Interviewer: We start with a 65-residue minibinder against the transcriptional regulatory protein SrrA from Actinomycetes.

The target sequence is: MGRTVLVVDDDPDVRELIAMSMSVVGGWLVVEATGGLEAVEIARRRRPDLVVLDVTMPEVDGIATFHLLQQDPLTAGVPVVLLTAAQRVGVQSWFGLDVAGVLAKPFDPIQLPVLVEALLLDRGQAMAQEA

The starting design is: MSLERLFSSRRQREAYRRALRFLDLVMADMRRRGASEEEIREKYERVRDTFMRMIEEQEERERAQ

Structure prediction before any mutation:
Amino acid sequence: MGRTVLVVDDDPDVRELIAMSMSVVGGWLVVEATGGLEAVEIARRRRPDLVVLDVTMPEVDGIATFHLLQQDPLTAGVPVVLLTAAQRVGVQSWFGLDVAGVLAKPFDPIQLPVLVEALLLDRGQAMAQEA
Amino acid sequence: MSLERLFSSRRQREAYRRALRFLDLVMADMRRRGASEEEIREKYERVRDTFMRMIEEQEERERAQ
């Protein structure tokens, strides 16, 4: 059994695309959520190894969802990769957030799992240095 | 691959070509799982359209910068 990723996006077409990228190309087991509250519920129950989280969602956006995940001891340790519009990848909105990384949409679906895995590797190295 | 001519930049055309390579992988996976040709065609069209929408939306955001 491979690693499990929780994919969170309110756009069903984009969510399916991310899920196919992670599963068909990346070999991940995928679970999906359509919004931030469902994402938190699923993350508590399924304990995924990774969350790929869209920033722009109605009601509970990706930043709010990230904070909810961090506040819960059951999910606080799960790495989160944010997806956002390309011009926002480096903006200060993410400054100080303990995310594994921020990636652009549109993304290359062949490269997405490669980029995600690189961010996870870098996070593991950074956390070891800080610990 | 006539749709490639609709894109105005090299970056858009490369994104579209990458999407087509991904679609080949998805279609092959669906055939291995026994999907009908109708199901495969519907998936192809939906995924292609999703990629085109994402590319166009990013272009519009870049022009607004």
């Amino acid at each position: 059994m491979g690693r499990t990723v929780l994919v969170v996006d309110d756009d069903p077409d984009v969510r399916e695309l991310i899920a196919m990228s992670m599963s068909v190309v990346g070999g991940w087991l995928v679970v999906e959520a359509t919004g931030g509250l469902e994402a938190v519920e699923i993350a508590r129950r399924r304990r995924p190894d990774l969350v790929v989280l869209d920033v722009t969602m109605p009601e509970v956006d990706g930043i709010a969802t990230f904070h909810l995940l961090q506040q819960d001891p059951l999910t606080a340790g799960v790495p989160v990769v944010l997806l956002t519009a390309a011009q926002r990848v480096g903006v200060q909105s993410w400054f100080g957030l303990d995310v594994a990384g921020v990636l652009a949409k549109p993304f290359d679906p062949i490269q997405l799992p490669v980029l995600v895995e690189a961010l996870l590797l870098d996070r593991g190295q950074a956390m070891a240095q800080e610990a | 691959m006539s749709l490639e001519r609709l894109f105005s930049s090299r970056r858009q055309r490369e994104a579209y070509r990458r999407a087509l390579r991904f679609l080949d992988l998805v279609m092959a996976d669906m055939r291995r799982r026994g999907a009908s040709e109708e199901e495969i065609r519907e998936k192809y069209e939906r995924v292609r359209d999703t990629f085109m929408r994402m590319i166009e939306e990013q272009e519009e955001r870049e022009r607004a910068q």

How does it sit?

Designer: Every structure and binding effect here is computed rather than measured. From the binder's first helix, Phe22 nestles among target Leu17, Met20, Ser21, Val25, Pro109 and Ile110, while Arg18 forms a salt bridge with target Asp108. From its second helix, Met54 rests against target Val14, Pro106 and Phe107. Binder Lys43 and Arg46 pair with target Glu16, and binder Arg53 with target Asp11 and Asp13.

Interviewer: What does Val26Ala/Val47Ile do to the binder?

Designer: The predicted effect is neutral, so the starting design remains the running best. Both valines lie against target Met20, one from each helix. Ile47 keeps that contact, while the smaller Ala26 only grazes target Met20 and Val24. Either both mutations are tolerated or they offset each other.

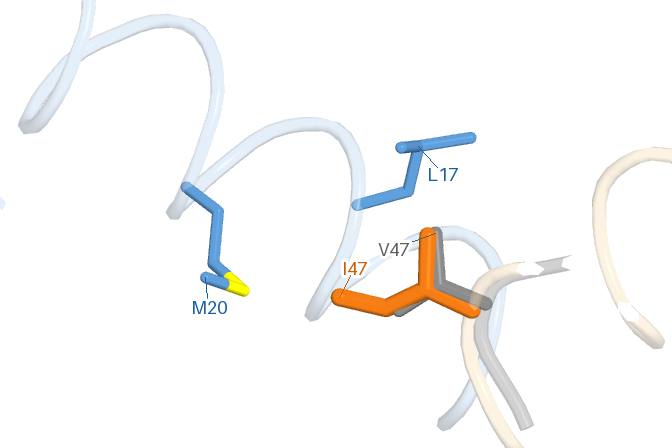
Val47Ile beside target Leu17 and Met20, with the old side chain gray, the new one orange and target residues blue. The close-ups each come from a single predicted structure, whose polar contacts are dashed; some don't hold up in repeat predictions, and the text doesn't count them.

Interviewer: How about Asp29Glu/Phe51Ala?

Designer: This mutant is predicted to destabilize the complex. In the first helix, Glu29 meets target Val24 as aspartate does. In the second, Phe51 leans on target Leu17 and Pro109, whereas alanine makes no lasting contact. That loss may contribute, but a double mutant cannot establish that the ring is needed.

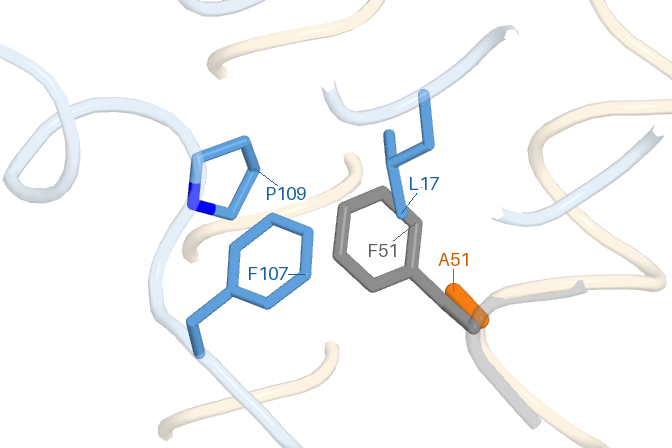
Phe51Ala with target Leu17, Phe107 and Pro109.

Interviewer: And Phe22Asp?

Designer: The predicted effect is strongly negative, and the binder can no longer be placed reliably. Phenylalanine fills a largely hydrophobic patch around target Leu17, Met20 and Pro109. Aspartate would probably leave much of that space empty while bringing in a charge that is costly to shield from water.

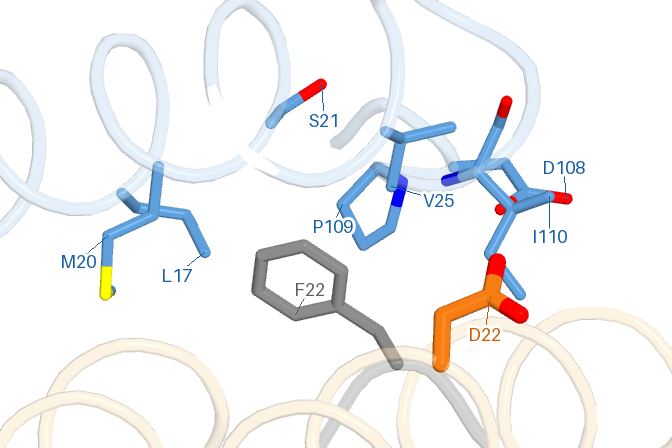
Phe22Asp laid onto the earlier design's pose, among target Leu17, Met20, Val25, Pro109 and Ile110.

Interviewer: What happens with Met54Asp?

Designer: It is predicted to destabilize the complex. Methionine spans target Val14, Pro106 and Phe107, but aspartate reaches only Pro106. A short, charged side chain seems a poor cover for this nonpolar surface.

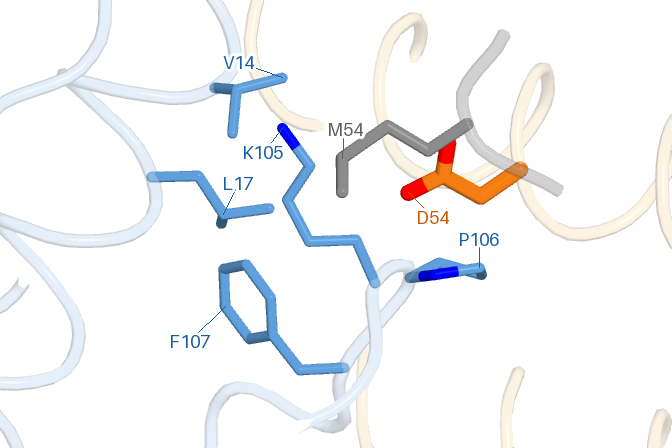
Met54Asp near target Val14, Lys105, Pro106 and Phe107.

Interviewer: What about Arg46Glu/Phe51Tyr/Arg53Tyr?

Designer: Together, these second-helix mutations have a negative predicted effect. Glu46 replaces a salt bridge to target Glu16 with a nearby like charge. Tyr51 keeps target Pro109 but loses Leu17, and Tyr53 only brushes target Asp11, where arginine pairs with Asp11 and Asp13. Poorer charge matching plausibly outweighs new packing by binder Thr50 on target Leu17 and binder Ile55 on target Pro106, though no single cause is isolated.

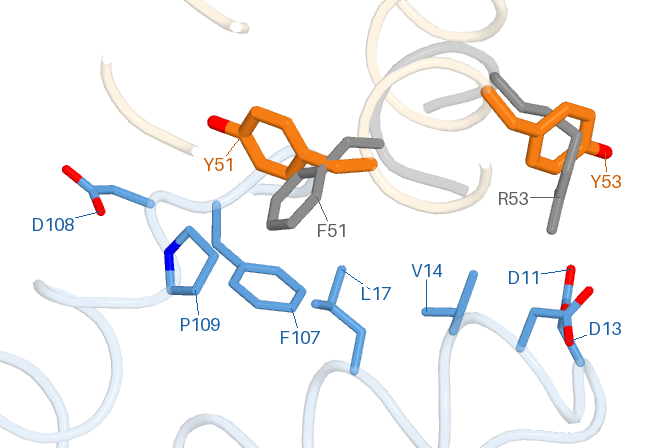
Phe51Tyr/Arg53Tyr with target Asp11, Asp13, Leu17 and Pro109.

Interviewer: How does Ala15Leu/Asp29Glu fare?

Designer: It is predicted to stabilize the complex and becomes the running best. Ala15, in the first helix, has no lasting target contact, but leucine reaches target Pro106 and Asp108. Binder Ile55 also settles against Pro106, while Glu29 only skims target Val24. Added packing on the target's loop is the likely benefit, although neither mutation is seen alone. Both carry forward.

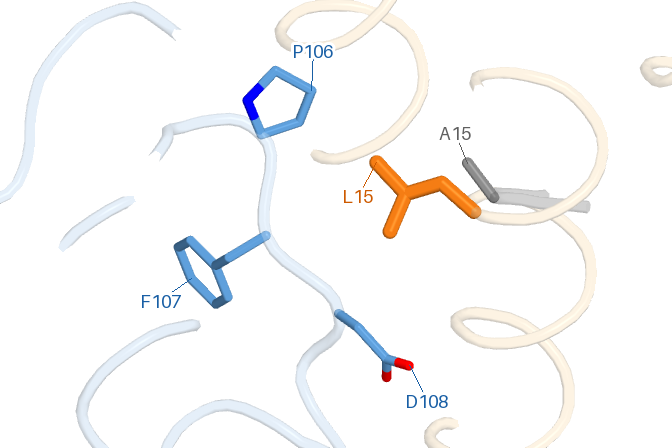
Ala15Leu beside target Pro106, Phe107 and Asp108.

Interviewer: What comes of Gln12Met/Arg53His?

Designer: Predicted stability is about the same, so neither is kept. In the first helix, Met12 turns a glancing touch on target Pro106 into real packing, while His53 gives up the salt bridges to target Asp11 and Asp13. A gain may balance a loss, or both may matter little.

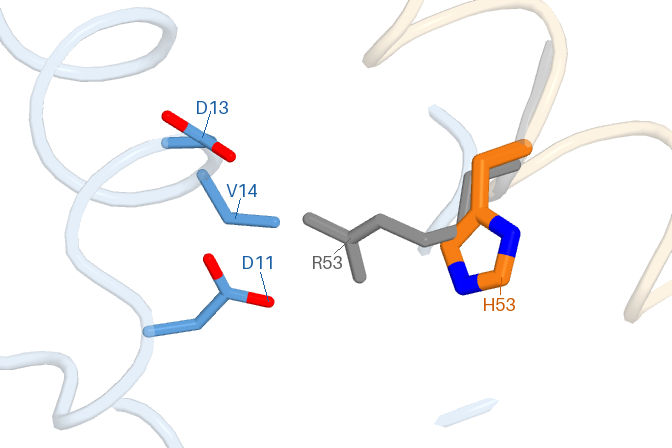
Arg53His with target Asp11, Asp13 and Val14.

Interviewer: And Arg21Gln/Phe22Tyr/Gln58Leu?

Designer: This mutant is predicted to destabilize the complex greatly, with no dependable bound arrangement. In the running best, binder Arg21 grazes target Ile110, and binder Gln58 lies on target Pro106 and hydrogen-bonds to Gln87. Leucine's side chain cannot make that bond, and Tyr22 adds a hydroxyl where phenylalanine fits a mostly nonpolar site. Either could hurt, but the mutations cannot be separated.

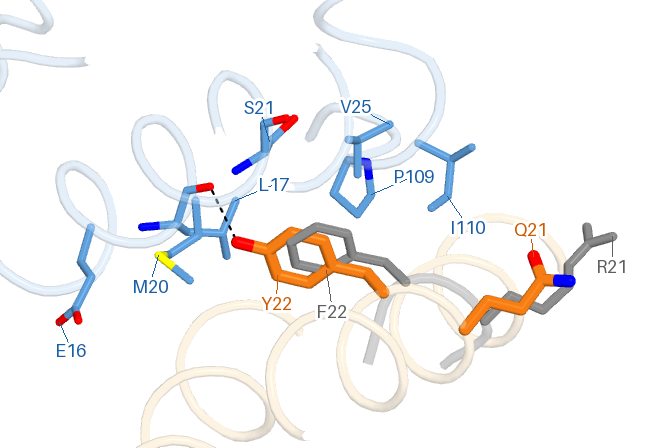
Arg21Gln/Phe22Tyr near target Leu17, Met20, Ser21, Pro109 and Ile110.

Interviewer: What does Arg53Asn/Ile55Val do?

Designer: Its predicted effect is large and negative. Asn53 loses the salt bridges to target Asp11 and Asp13, Val55 still meets target Pro106, and binder Met54 slips off target Lys105. The histidine mutant loses the same bridges with little net change, so the contacts don't fully explain a drop this size.

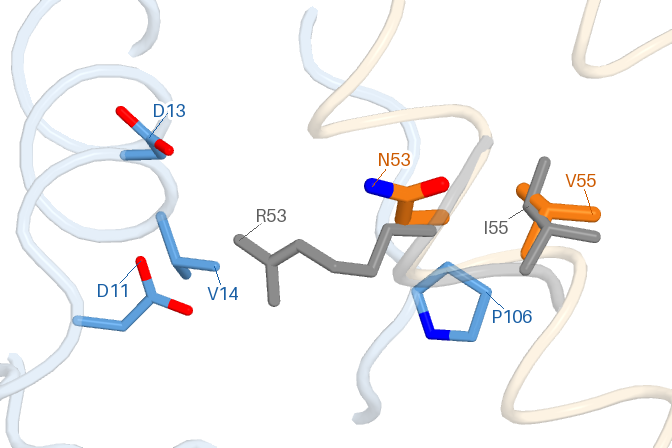
Arg53Asn/Ile55Val with target Asp11, Asp13, Val14 and Pro106.

Interviewer: How about Ala19Arg?

Designer: Arginine there is predicted to destabilize the complex. This first-helix alanine lightly touches target Pro109. Arginine finds no steady partner, and binder Leu15 loses its contact with target Pro106. The long, charged side chain may disturb how the helix lies against the loop.

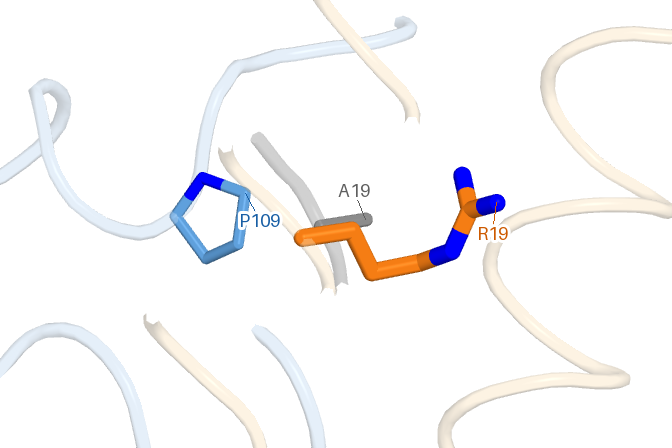
Ala19Arg beside target Pro109.

Interviewer: And Phe51Ser?

Designer: The predicted effect is positive, and Ser51 joins the running best. Serine gives up the ring's packing against target Leu17 and Pro109, merely brushing Leu17. Elsewhere, binder Arg18 gains contact with target Ile110, and binder Arg53 loses its bridge to target Asp13. The binder may settle a little differently, but the contacts don't explain why serine fares better than the earlier alanine mutant, which also differs in lacking Leu15.

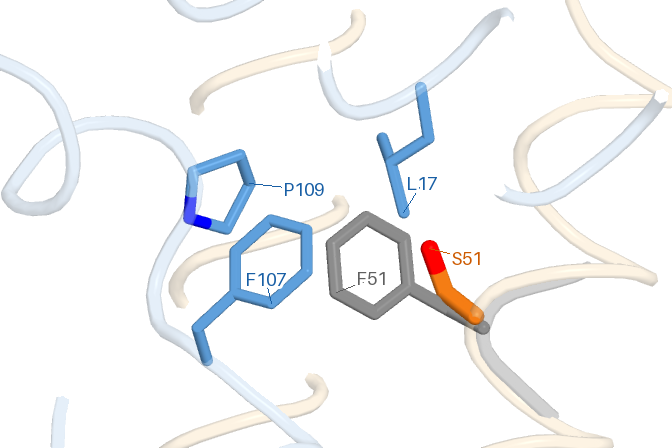
Phe51Ser with target Leu17, Phe107 and Pro109.

Interviewer: What happens with Leu3Pro/Asp24Glu/Val47Leu?

Designer: The combination is predicted to stabilize the complex, so all three enter the running best. Binder positions 3, in a loop, and 24, in the first helix, have no lasting target contact before or after. Position 47 shifts from target Met20 to Glu16 and Leu17, and binder Lys43 also leaves Met20. Leucine's longer reach may suit this target helix, though the other mutations could act through the binder's own fold.

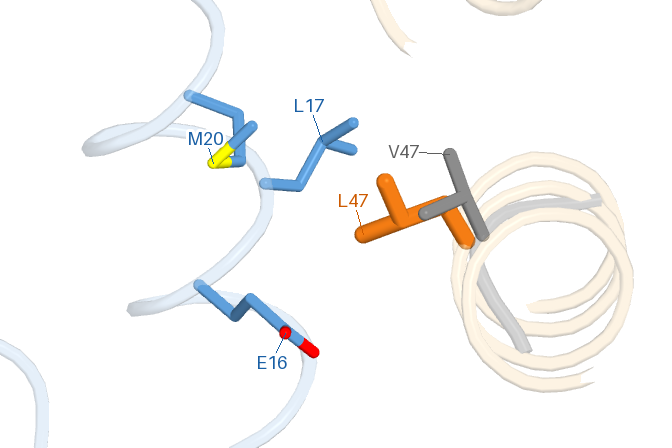
Val47Leu near target Glu16, Leu17 and Met20.

Interviewer: What about Arg31Glu?

Designer: The prediction is essentially unchanged, and the mutation is not kept. Neither side chain at this first-helix position steadily contacts the target, which probably explains why reversing the charge matters so little.

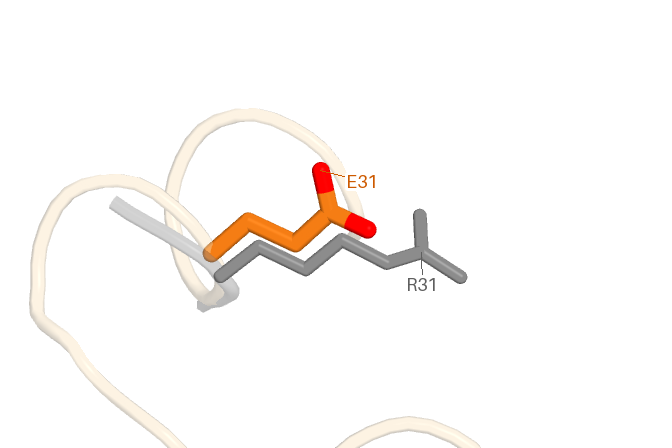
Arg31Glu, with no target residue close enough to be drawn.

Interviewer: How does Lys43Leu/Leu47Phe fare?

Designer: Here the predicted effect is negative. Leu43 loses lysine's salt bridge to target Glu16 and only skims Glu16 and Met20. Phe47 keeps target Glu16 and Leu17 and adds Met20, but binder Met54 comes away from target Lys105 and Pro106. The missing charge pair, a bulky ring shifting the helix, or both could be responsible.

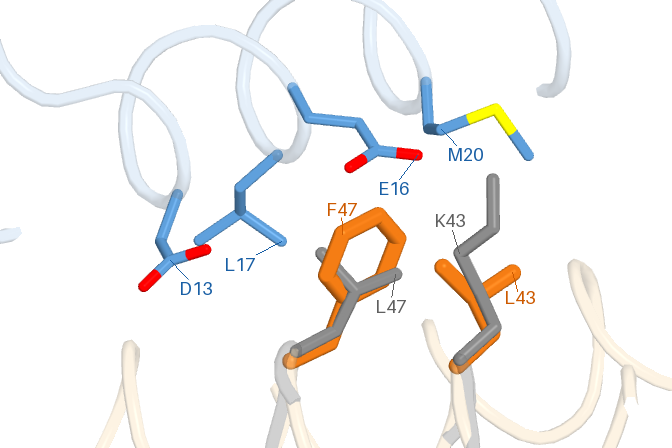
Lys43Leu/Leu47Phe with target Asp13, Glu16, Leu17 and Met20.

Interviewer: And Arg21Ile/Met54Leu?

Designer: It is predicted to leave the complex about as stable, so the running best stands. Binder Ile21 lies against target Ile110, as arginine now does. Leu54 holds target Val14 and Pro106 but lets go of Lys105 and Phe107. Set beside the aspartate mutant, this suggests that nonpolar character matters more at position 54 than methionine's exact shape, unless Ile21 is compensating.

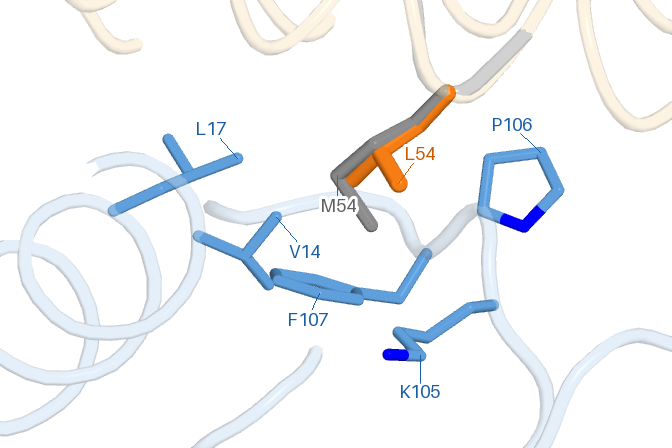
Met54Leu near target Val14, Lys105, Pro106 and Phe107.

Interviewer: What does Phe22Thr/Glu29Tyr/Gln58Arg do?

Designer: It is predicted to destabilize the complex severely, leaving no trustworthy placement. In the running best, Phe22 fills the hydrophobic patch, Glu29 meets target Val24 and Gln58 meets target Pro106. Threonine is probably too small to replace the ring, but the other mutations may contribute.

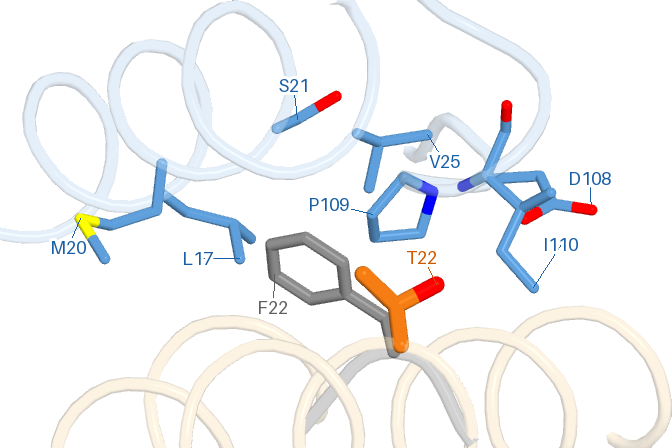
Phe22Thr among target Leu17, Met20, Val25, Pro109 and Ile110.

Interviewer: Which design is best overall?

Designer: The one carrying Leu3Pro/Ala15Leu/Asp24Glu/Asp29Glu/Val47Leu/Phe51Ser. Relative to the start, the predicted effect is strongly positive, and the interface is modelled with confidence.

Its sequence is: MSPERLFSSRRQRELYRRALRFLELVMAEMRRRGASEEEIREKYERLRDTSMRMIEEQEERERAQ

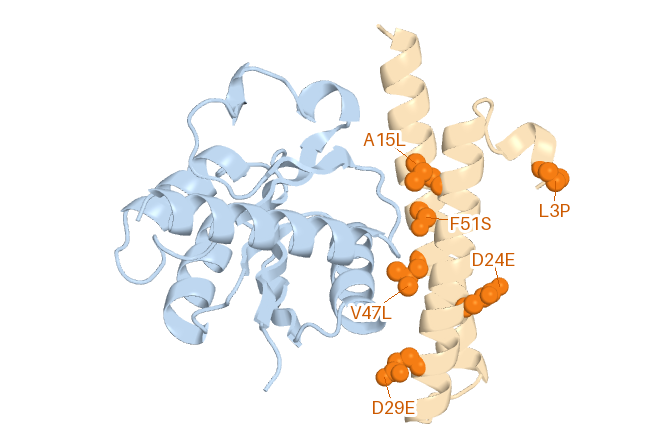
The whole final complex, with the target pale blue, the binder pale orange and side chains that differ from the start as orange spheres.

Interviewer: What does this target want from a binder?

Designer: The predictions favor phenylalanine at binder position 22, seated between the target helix bearing Leu17 and Met20 and the loop bearing Pro109 and Ile110. They also favor nonpolar side chains around target Pro106, supplied by binder Leu15, Ile55 and Met54, with leucine apparently tolerated at 54. In the best design, binder Leu47 lies against target Glu16 and Leu17, and serine is preferred to phenylalanine at 51.

Around that core, the favored design matches target acids with positive charges: binder Arg18 with Asp108, Lys43 and Arg46 with Glu16, and Arg53 with Asp11, although that last pairing is not always needed.

The predictions argue against aspartate at binder positions 22 and 54 and arginine at 19. Less directly, since the evidence comes from combined mutations, they discourage tyrosine or threonine at 22, removing the positive charges facing target Glu16, and pairing Asn53 with Val55.